Antibody Fv design against a Sulfitobacter AsnC family regulator

The target was an AsnC family transcriptional regulator from Sulfitobacter: MSTCVFIQIRCRPGTTYKVAEAITLREIHSELYSTSGDFDLMMKAYIPSDKDVGVYINDNLLDIEGIERSLTTMTFKVF

The starting Fv, numbered sequentially along each chain: VH: QVQLVESGAEVKKPGSSVKVSCKASGGNFDKYAISWVRQAPGRGLEWMGRFGPRRSTANYAQNFPGRVTITADKSTSTVYMELRSLTSDDTAVYYCARISNSLALDVWGQGTMVTVSS VL: AIRMTQSPSTLSASVGDRVTITCRASQTIGSSLAWYQQKPGKAPKLLIYDASKLHSGVPSRFSGSGSGTEFTLTISSLQPDDFATYYCQQYILFTSSTFGQGTRLEIK

This is the structural model for those sequences.
């Protein structure tokens, strides 16, 4: 069982594709897109249900070189 | 802190296979991909492939067509590289190295010497 | 694959010299370049990542510069411990990584 989250990621200028590769190599994403607007990447991820969502993201995503900030959107119900 | 410890030196005959182990300690095994890099005596570094432990995803260099398999055992935090159909040109030191949060290879194993001789 | 060419292949220098080693990529790699130092019988050690960023614990006499296709590693005042072979590595997105052929730095 896992929790679906959406994570928007803002990257230092010039680092977006390096960050995308780092995410891909860590295999933490279900889907990953480059985006326009205030954030540079949109990630769909499934967090293991036995893990704290905040701790998991902190430990597996946020130490990637080039990430300036992130915004996690929790989900509740699929229609 | 994080350490990568490789298996001991091997002497092999042409046509056989070798399987080198790389045990990770002091970190989260699933988090970091591992690259394999070799170095023939007196020669430069040659990238062989990489392995992502979380989903067991491998990517291989084109200059080893069908000869390399990288696998892992999560219960022992160990990555394995198997090189098949050995020739004397495969005599080299084989390194495992961790792909860091900046994508550079920040932690290296001590190297495994594989000698292929007739 | 992206070819990485280092120059010179061998460099002789004295303690205290300023030394520059260059690395050229066959196509743009942005700043996705690392420098490694290797001593005989030892594994390589990371010196520089992202073309110019110093890895933790590396002496400040080492510096890197460049972007795109041309990169340099500079040692501002050569020390006895710096005689080694140096490799550049490209790790541009979603491709096989490649190393330069190496530059051996020898005592004059």
């Amino acid at each position: 069982m896992s929790t679906c989250v959406f994570i928007q990621i803002r990257c230092r200028p010039g680092t977006t594709y390096k960050v995308a590769e780092a995410i891909t190599l860590r295999e933490i994403h279900s889907e990953l897109y480059s985006t326009s607007g205030d954030f540079d990447l949109m990630m769909k991820a499934y967090i293991p249900s036995d893990k704290d969502v905040g701790v998991y993201i902190n430990d597996n995503l946020l130490d990637i070189e080039g990430i300036e900030r992130s915004l996690t959107t929790m989900t509740f119900k699929v229609f | 802190q994080v350490q990568l410890v490789e298996s001991g030196a091997e002497v092999k005959k042409p046509g056989s296979s070798v399987k080198v182990s790389c045990k990770a300690s002091g970190g989260n095994f699933d988090k970091y991909a591992i690259s394999w890099v070799r170095q023939a005596p007196g020669r430069g570094l040659e990238w062989m492939g990489r392995f992502g432990p979380r989903r067991s995803t491998a990517n291989y260099a084109q200059n080893f067509p069908g000869r390399v398999t990288i696998t892992a055992d999560k219960s022992t935090s160990t990555v394995y590289m198997e090189l098949r159909s050995l020739t004397s040109d495969d005599t080299a030191v084989y390194y495992c190295a961790r792909i860091s949060n900046s994508l550079a290879l920040d932690v290296w194993g001590q190297g495994t010497m594989v000698t292929v001789s007739s | 694959a992206i070819r990485m060419t280092q120059s010179p292949s061998t460099l002789s220098a004295s303690v205290g010299d300023r030394v520059t080693i260059t690395c050229r990529a066959s196509q743009t790699i942005g700043s996705s370049l690392a420098w490694y130092q290797q001593k005989p019988g030892k594994a390589p050690k990371l010196l520089i990542y992202d073309a110019s960023k110093l890895h933790s614990g590396v002496p400040s006499r080492f510096s890197g510069s460049g972007s795109g296709t041309e990169f340099t590693l500079t040692i501002s005042s050569l020390q006895p411990d710096d005689f080694a072979t140096y490799y550049c590595q490209q790790y541009i997105l979603f491709t096989s990584s490649t190393f330069g052929q190496g530059t051996r730095l020898e005592i004059k």

All structures and outcomes here came from computed predictions of the interface, and none was measured in an experiment.

Step 1. Once heavy-chain R55G and light-chain F94V were adopted, the binder was predicted to bind more loosely than the starting design. R55, in CDR-H2, had packed against target E27 and hydrogen-bonded to the backbone of target E27 and H29, whereas glycine hardly reached E27. V94, in CDR-L3, kept its contacts with target E21 but lost T24. Either loss could have mattered, and the start remained the working design.

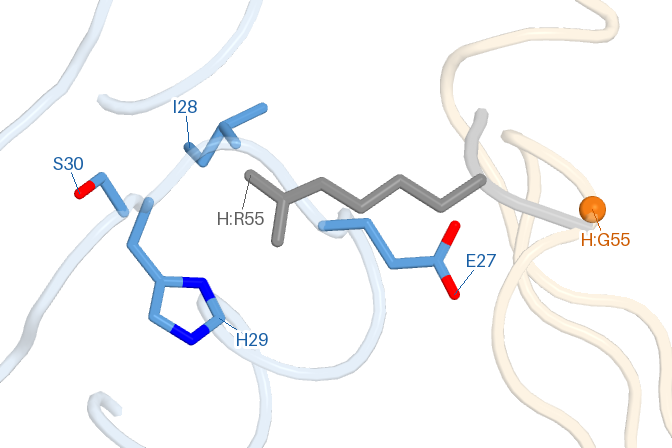
Heavy-chain R55G near target E27 and H29, with the old side chain gray, the new one orange and target residues blue. Throughout, dashed lines are the polar contacts of just the one model drawn; a bond that most other predictions lack is treated as absent in the text.

Step 2. Introducing heavy-chain G52D/R55L greatly decreased predicted affinity, and the model could not place the binder reliably. Leucine could not supply the side-chain hydrogen bonds of R55. G52 had sat at the edge of target L25 and E27, so aspartate there may also have been repelled by the glutamate.

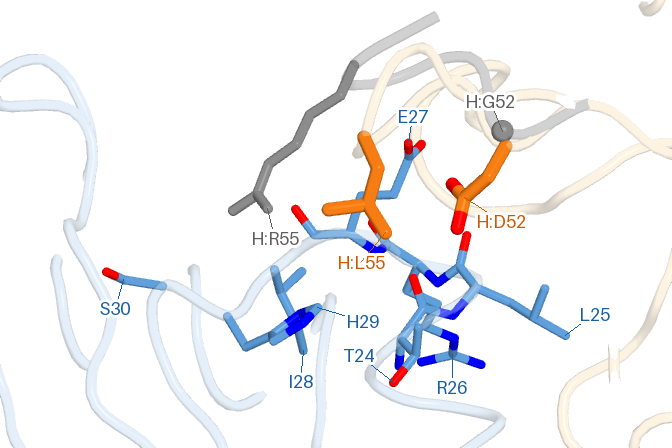
Heavy-chain G52D/R55L overlaid on the earlier pose, near target L25, E27 and H29.

Step 3. The predicted effect of heavy-chain R54S and light-chain S32R on binding was strongly detrimental. R54 had packed against target E27 and I28 and hydrogen-bonded to N60 and the R26 backbone. The binder moved to a different pose, with S54 against target L25 and light-chain R32 at target S30 and Y46. Serine was probably too short to hold the original arrangement, though the new arginine may have encouraged the move.

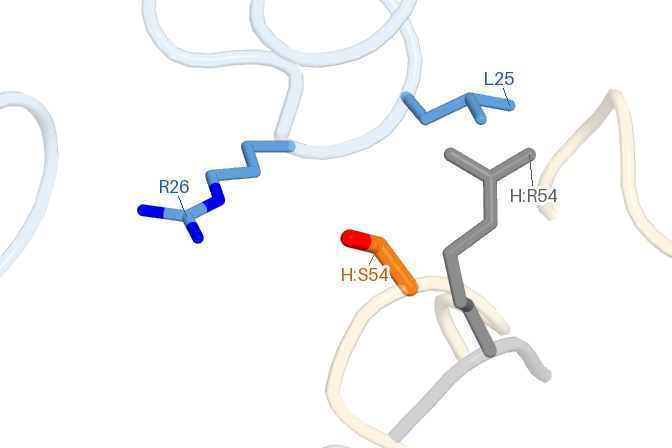
Heavy-chain R54S near target L25 and R26, with the old binder overlaid on the new pose.

Step 4. With heavy-chain G52R/S102N adopted, the binder was predicted to bind more tightly. Where glycine had offered almost nothing, R52 packed against target L25 and E27, formed a salt bridge with E27 and hydrogen-bonded to the T24 backbone. N102, in CDR-H3, only grazed target E65, as serine had. The arginine seemed the likelier contributor, although it was not tested alone. This variant became the working design.

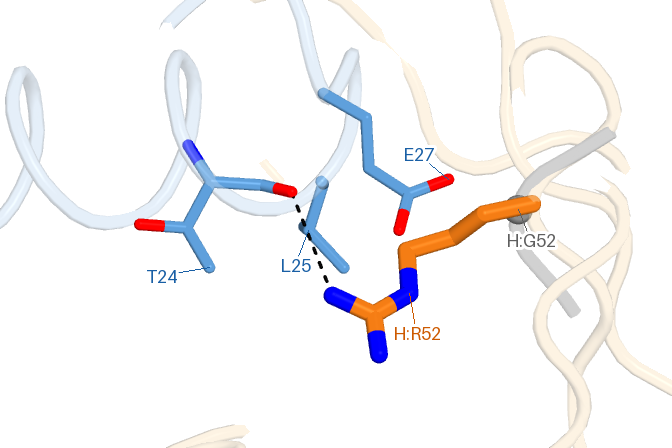
Heavy-chain G52R beside target T24, L25 and E27.

Step 5. Introducing heavy-chain R54K and light-chain L93I decreased predicted affinity. K54 still lay against target E27 and gained a hydrogen bond to Y56, but lost I28, N60 and the R26 backbone. I93, in CDR-L3, kept target E21 and added L25. Positive charge alone appeared insufficient at heavy-chain 54, perhaps because lysine lacks arginine's broad group of hydrogen-bond donors. Neither replacement was kept.

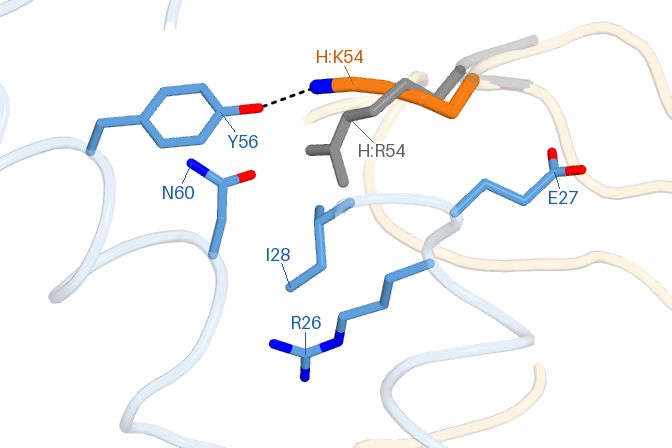
Heavy-chain R54K among target R26, E27, I28, Y56 and N60.

Step 6. The predicted effect of heavy-chain D30L and light-chain Y49W/F94W was favorable. Framework W49 packed against target E65 without tyrosine's hydrogen bond, and light-chain K53 lost its salt bridge to E65. L30 only brushed target R26, and W94 had no stable contact. Elsewhere, heavy-chain A33 and I99 closed onto target L25, and heavy-chain N101 traded hydrogen bonds to target R26 and D63 for a backbone pairing with E65. The benefit may have come from this resettling, and all three replacements entered the working design.

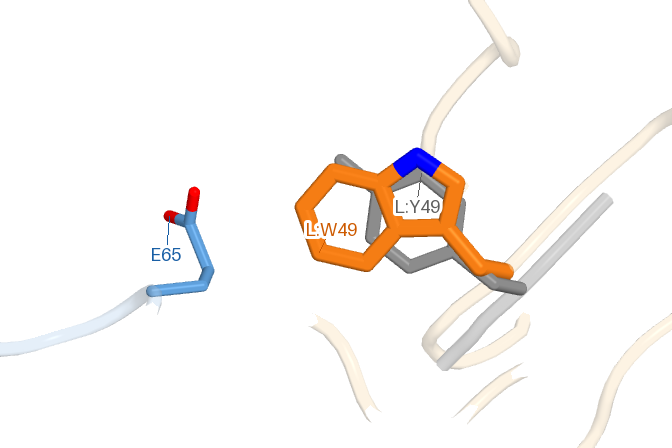
Light-chain Y49W beside target E65.

Step 7. Once heavy-chain R52G/R55Y and light-chain L93Y were adopted, predicted binding was much looser. G52 gave up the hydrogen bond to target T24 and the packing on L25 and E27. Y55 still lay against target E27 but lacked arginine's bonds to the E27 and H29 backbone, and Y93 largely withdrew from target E21. With three contact points weakened together, the cost could not be apportioned.

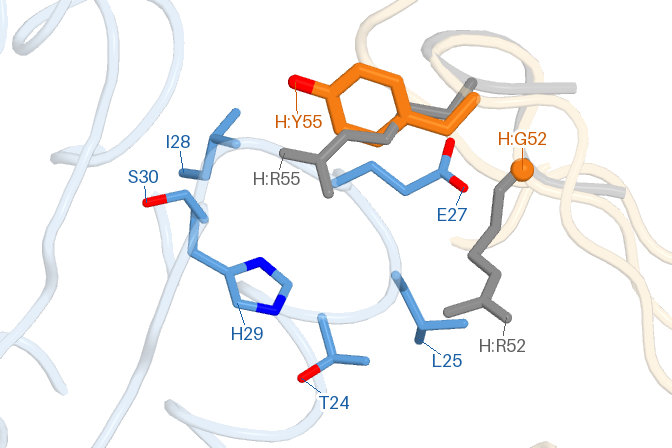
Heavy-chain R52G/R55Y near target T24, L25, E27 and H29.

Step 8. Introducing heavy-chain K31R/R50M decreased predicted affinity. R31, in CDR-H1, preserved lysine's salt bridge with target D63 and hydrogen bond to the D59 backbone, and M50 packed against target L25 as arginine had. These direct contacts did not explain the decline. However, heavy-chain A33 and I99 came off target L25 and heavy-chain N101 lost its pairing with target E65, undoing gains from step 6.

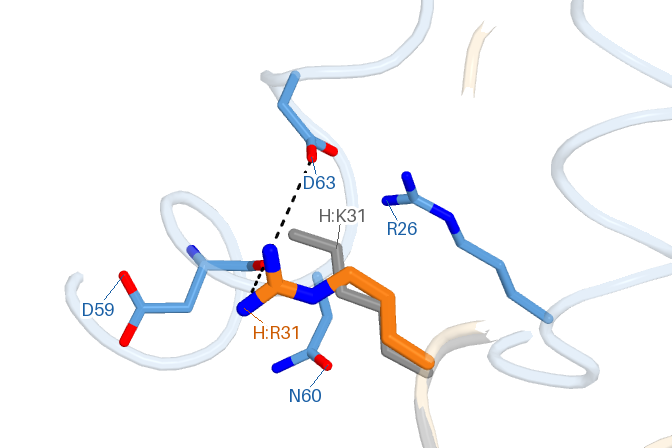
Heavy-chain K31R near target R26, D59 and D63.

Step 9. The predicted effect of heavy-chain T57V/L103S was strongly detrimental. Valine resembled threonine in shape but lacked the hydroxyl that had bonded to target E27. L103, in CDR-H3, had covered K18, E21 and A22 on a target helix, and the small, polar serine left that surface mostly bare. Heavy-chain A33 and I99 again lost target L25. Both the missing bond and the thinner packing plausibly contributed.

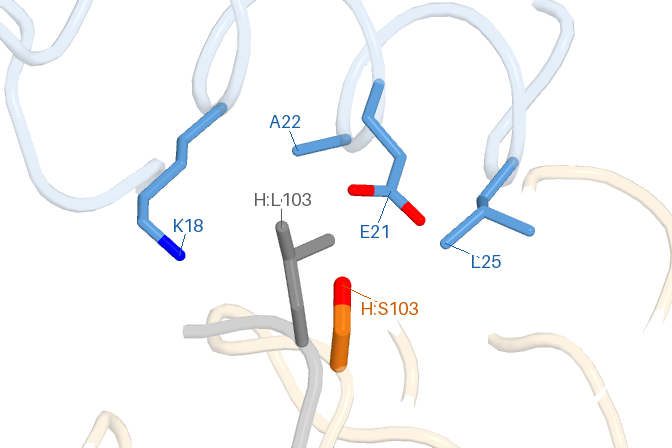
Heavy-chain L103S near target K18, E21, A22 and L25.

Step 10. With heavy-chain R50Y/R52Y/N102Y adopted, the binder was predicted to bind far more loosely. Y50 and Y102 kept the packing on target L25 and E65, respectively. Y52 lay against target R26 instead of T24, L25 and E27, while heavy-chain K31 and R54 lost contacts with R26. The rigid ring may have disturbed its neighbors, and two positive charges had also been removed near an acidic patch.

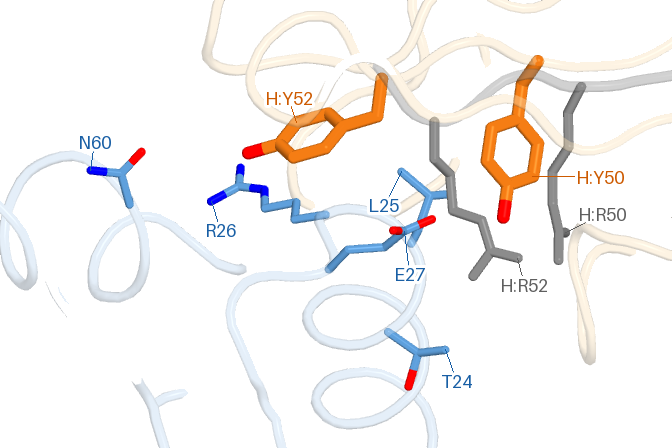
Heavy-chain R50Y/R52Y near target T24, L25, R26 and E27.

Step 11. Introducing heavy-chain R54N/I99E and light-chain S31D sharply decreased predicted affinity, leaving no dependable pose. Asparagine was probably too short for the network of R54, which by then also included target Y56. I99E put a charge where isoleucine had packed against the hydrophobic target L25. Light-chain S31 had hydrogen-bonded to target K18, and any attraction aspartate offered there did not compensate.

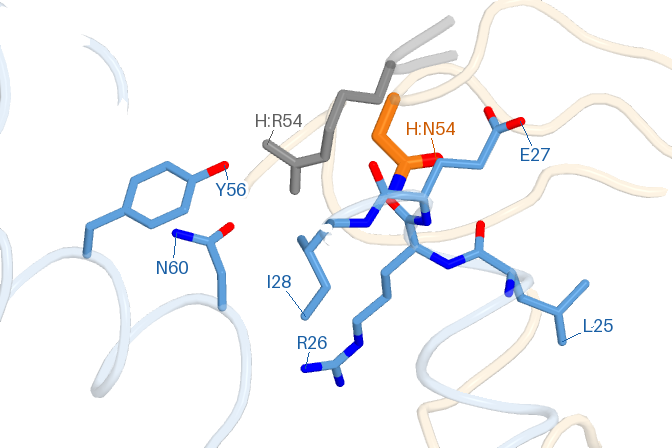
Heavy-chain R54N overlaid on the earlier pose, near target R26, E27, I28, Y56 and N60.

Step 12. The predicted effect of heavy-chain L30D/S56G and light-chain I29D was roughly neutral. Before and after, heavy-chain 30 and 56 only skimmed target R26 and E27, respectively, and light-chain 29 made no lasting contact. These peripheral positions seemed tolerant, which suggested that L30 had mattered little in step 6. The working design stayed as it was.

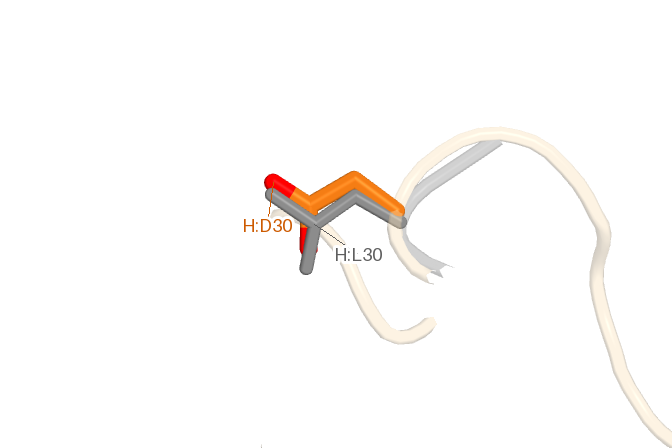
Heavy-chain L30D, with no target residue close enough to be drawn.

Step 13. Once heavy-chain A104S and light-chain S97P were adopted, predicted binding became tighter. Neither position, in CDR-H3 and CDR-L3 respectively, held a stable target contact before or after. The one gain was light-chain L93 packing against target Y17. A change in loop shape or stiffness was possible, but the contacts did not establish a cause. Both replacements joined the working design.

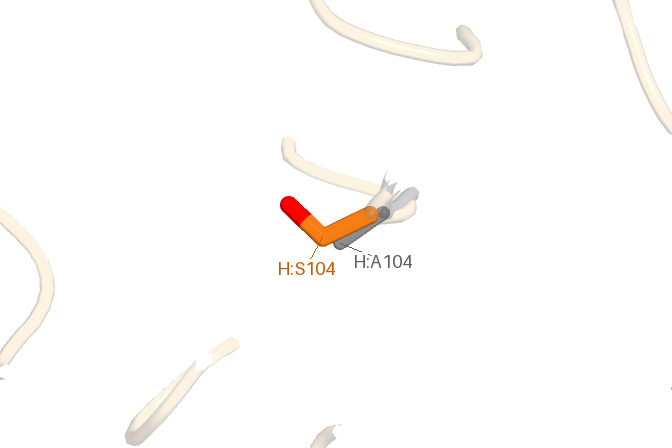
Heavy-chain A104S, with no target residue near enough to show.

Step 14. Introducing heavy-chain R54V and light-chain Y91K decreased predicted affinity. Valine kept the packing on target E27 but lost I28 and the hydrogen bonds to R26, Y56 and N60. Light-chain 91 remained marginal to target E21, while light-chain L93 shifted from target Y17 to L25. The lost arginine network was the most evident explanation.

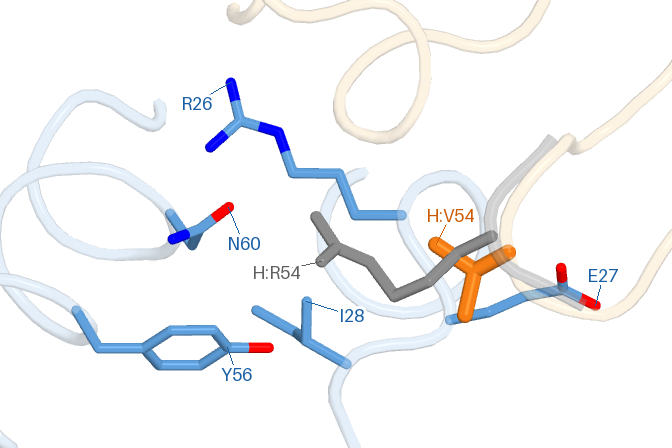
Heavy-chain R54V among target R26, E27, I28, Y56 and N60.

Step 15. The predicted effect of heavy-chain Y32L/T57K and light-chain S32I was strongly detrimental, and no trustworthy pose emerged. Heavy-chain Y32 had only bordered target R26 and D63, and light-chain S32 target K18, so the clearest contact at stake was the T57 hydrogen bond to target E27. Lysine matched that glutamate in charge but may have been too long to fit beside the nearby arginines.

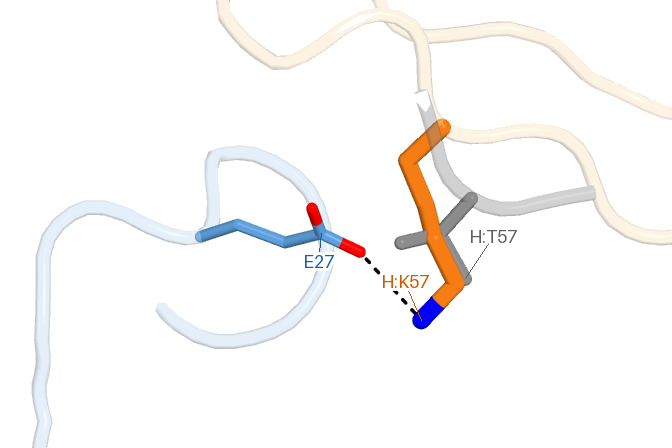
Heavy-chain T57K beside target E27.

Step 16. With heavy-chain R50V/R55W/I99E adopted, predicted binding was far looser, again without a reliable pose. R50 and I99 had both packed against target L25, and one became shorter while the other became acidic. Tryptophan, like the earlier replacements of R55, was probably unable to reproduce its bonds to the target E27 and H29 backbone.

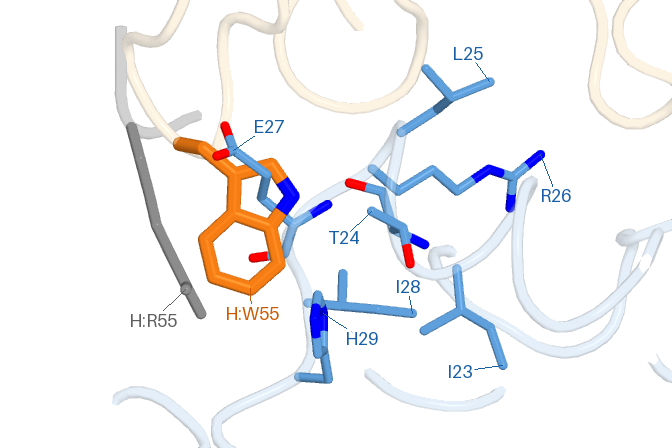
Heavy-chain R55W overlaid on the earlier pose, near target E27, I28 and H29.

Step 17. Introducing heavy-chain R52G and light-chain W49Y, both returns to starting residues, decreased predicted affinity. Y49 recovered its hydrogen bond to target E65, and light-chain K53 its salt bridge. G52 lost target T24 and L25 and scarcely reached E27. The restored polar contacts evidently did not offset the losses, which supported a role for R52 without separating it from W49.

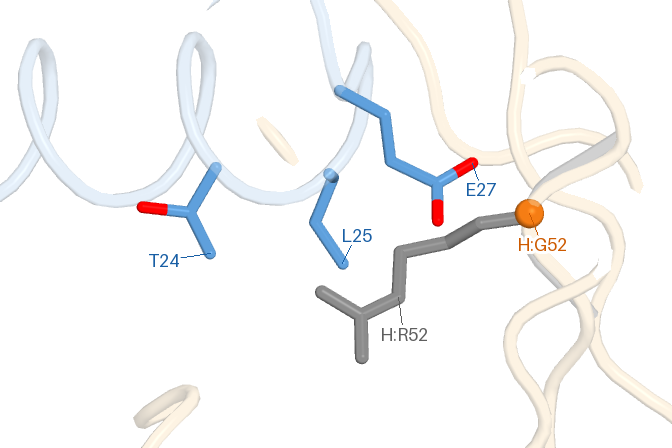
Heavy-chain R52G near target T24, L25 and E27.

Step 18. The predicted effect of heavy-chain R54W and light-chain S32D was strongly detrimental, and the binder could not be placed with confidence. Tryptophan offered bulk but probably could not bridge target R26, Y56 and N60 as arginine had. Light-chain S32 had lain just at the edge of target K18, and a harmful effect of aspartate there could not be excluded.

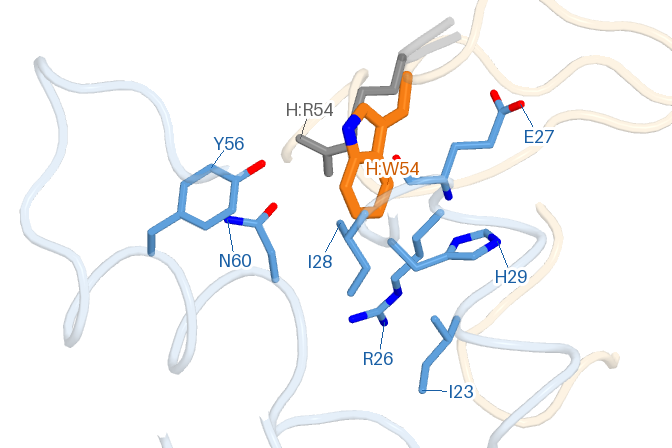
Heavy-chain R54W overlaid on the earlier pose, near target R26, E27, I28, Y56 and N60.

The best design was the one from step 13, carrying heavy-chain D30L/G52R/S102N/A104S and light-chain Y49W/F94W/S97P. It had a confidently modelled interface and was predicted to bind far better than the start.

Its sequence was: VH: QVQLVESGAEVKKPGSSVKVSCKASGGNFLKYAISWVRQAPGRGLEWMGRFRPRRSTANYAQNFPGRVTITADKSTSTVYMELRSLTSDDTAVYYCARISNNLSLDVWGQGTMVTVSS VL: AIRMTQSPSTLSASVGDRVTITCRASQTIGSSLAWYQQKPGKAPKLLIWDASKLHSGVPSRFSGSGSGTEFTLTISSLQPDDFATYYCQQYILWTSPTFGQGTRLEIK

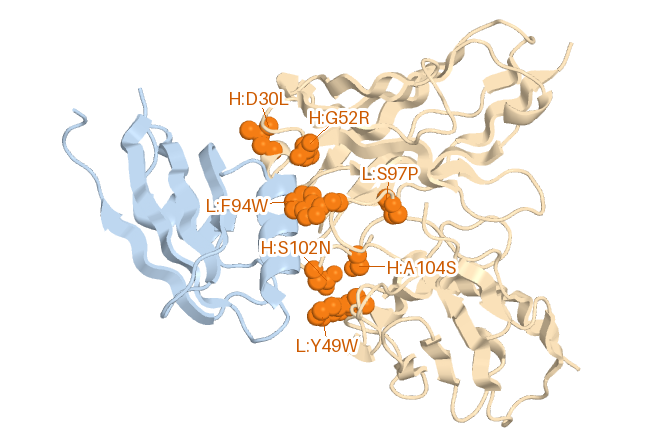
The final complex, with the target pale blue, the binder pale orange and side chains that differ from the start as orange spheres.

The predictions favored a binder that surrounded target E27 and the nearby backbone with hydrogen-bond donors from CDR-H2. That meant heavy-chain R52 for target T24, R54 for R26, Y56 and N60, R55 for the E27 and H29 backbone, and the short hydroxyl side chain of T57 for E27 itself. The adjoining target helix favored nonpolar packing, with heavy-chain A33, I99 and the stems of R50 and R52 on L25, heavy-chain L103 across K18, E21 and A22, and light-chain L93 on Y17 and E21. At the margins, the preferred design paired heavy-chain K31 with target D63 and light-chain D50 and S31 with target K18, while heavy-chain N101 and N102 and light-chain W49 met target E65.

The predictions argued against exchanging the CDR-H2 arginines for smaller or aromatic residues, or even lysine at heavy-chain 54. They also disfavored acidic residues at heavy-chain 52 or 99, loss of the heavy-chain 57 hydroxyl, and a small polar residue at heavy-chain 103. Because every step combined replacements, these preferences were inferences, firmest at heavy-chain 54 and 55, where every variant that removed the arginine was predicted to bind less well.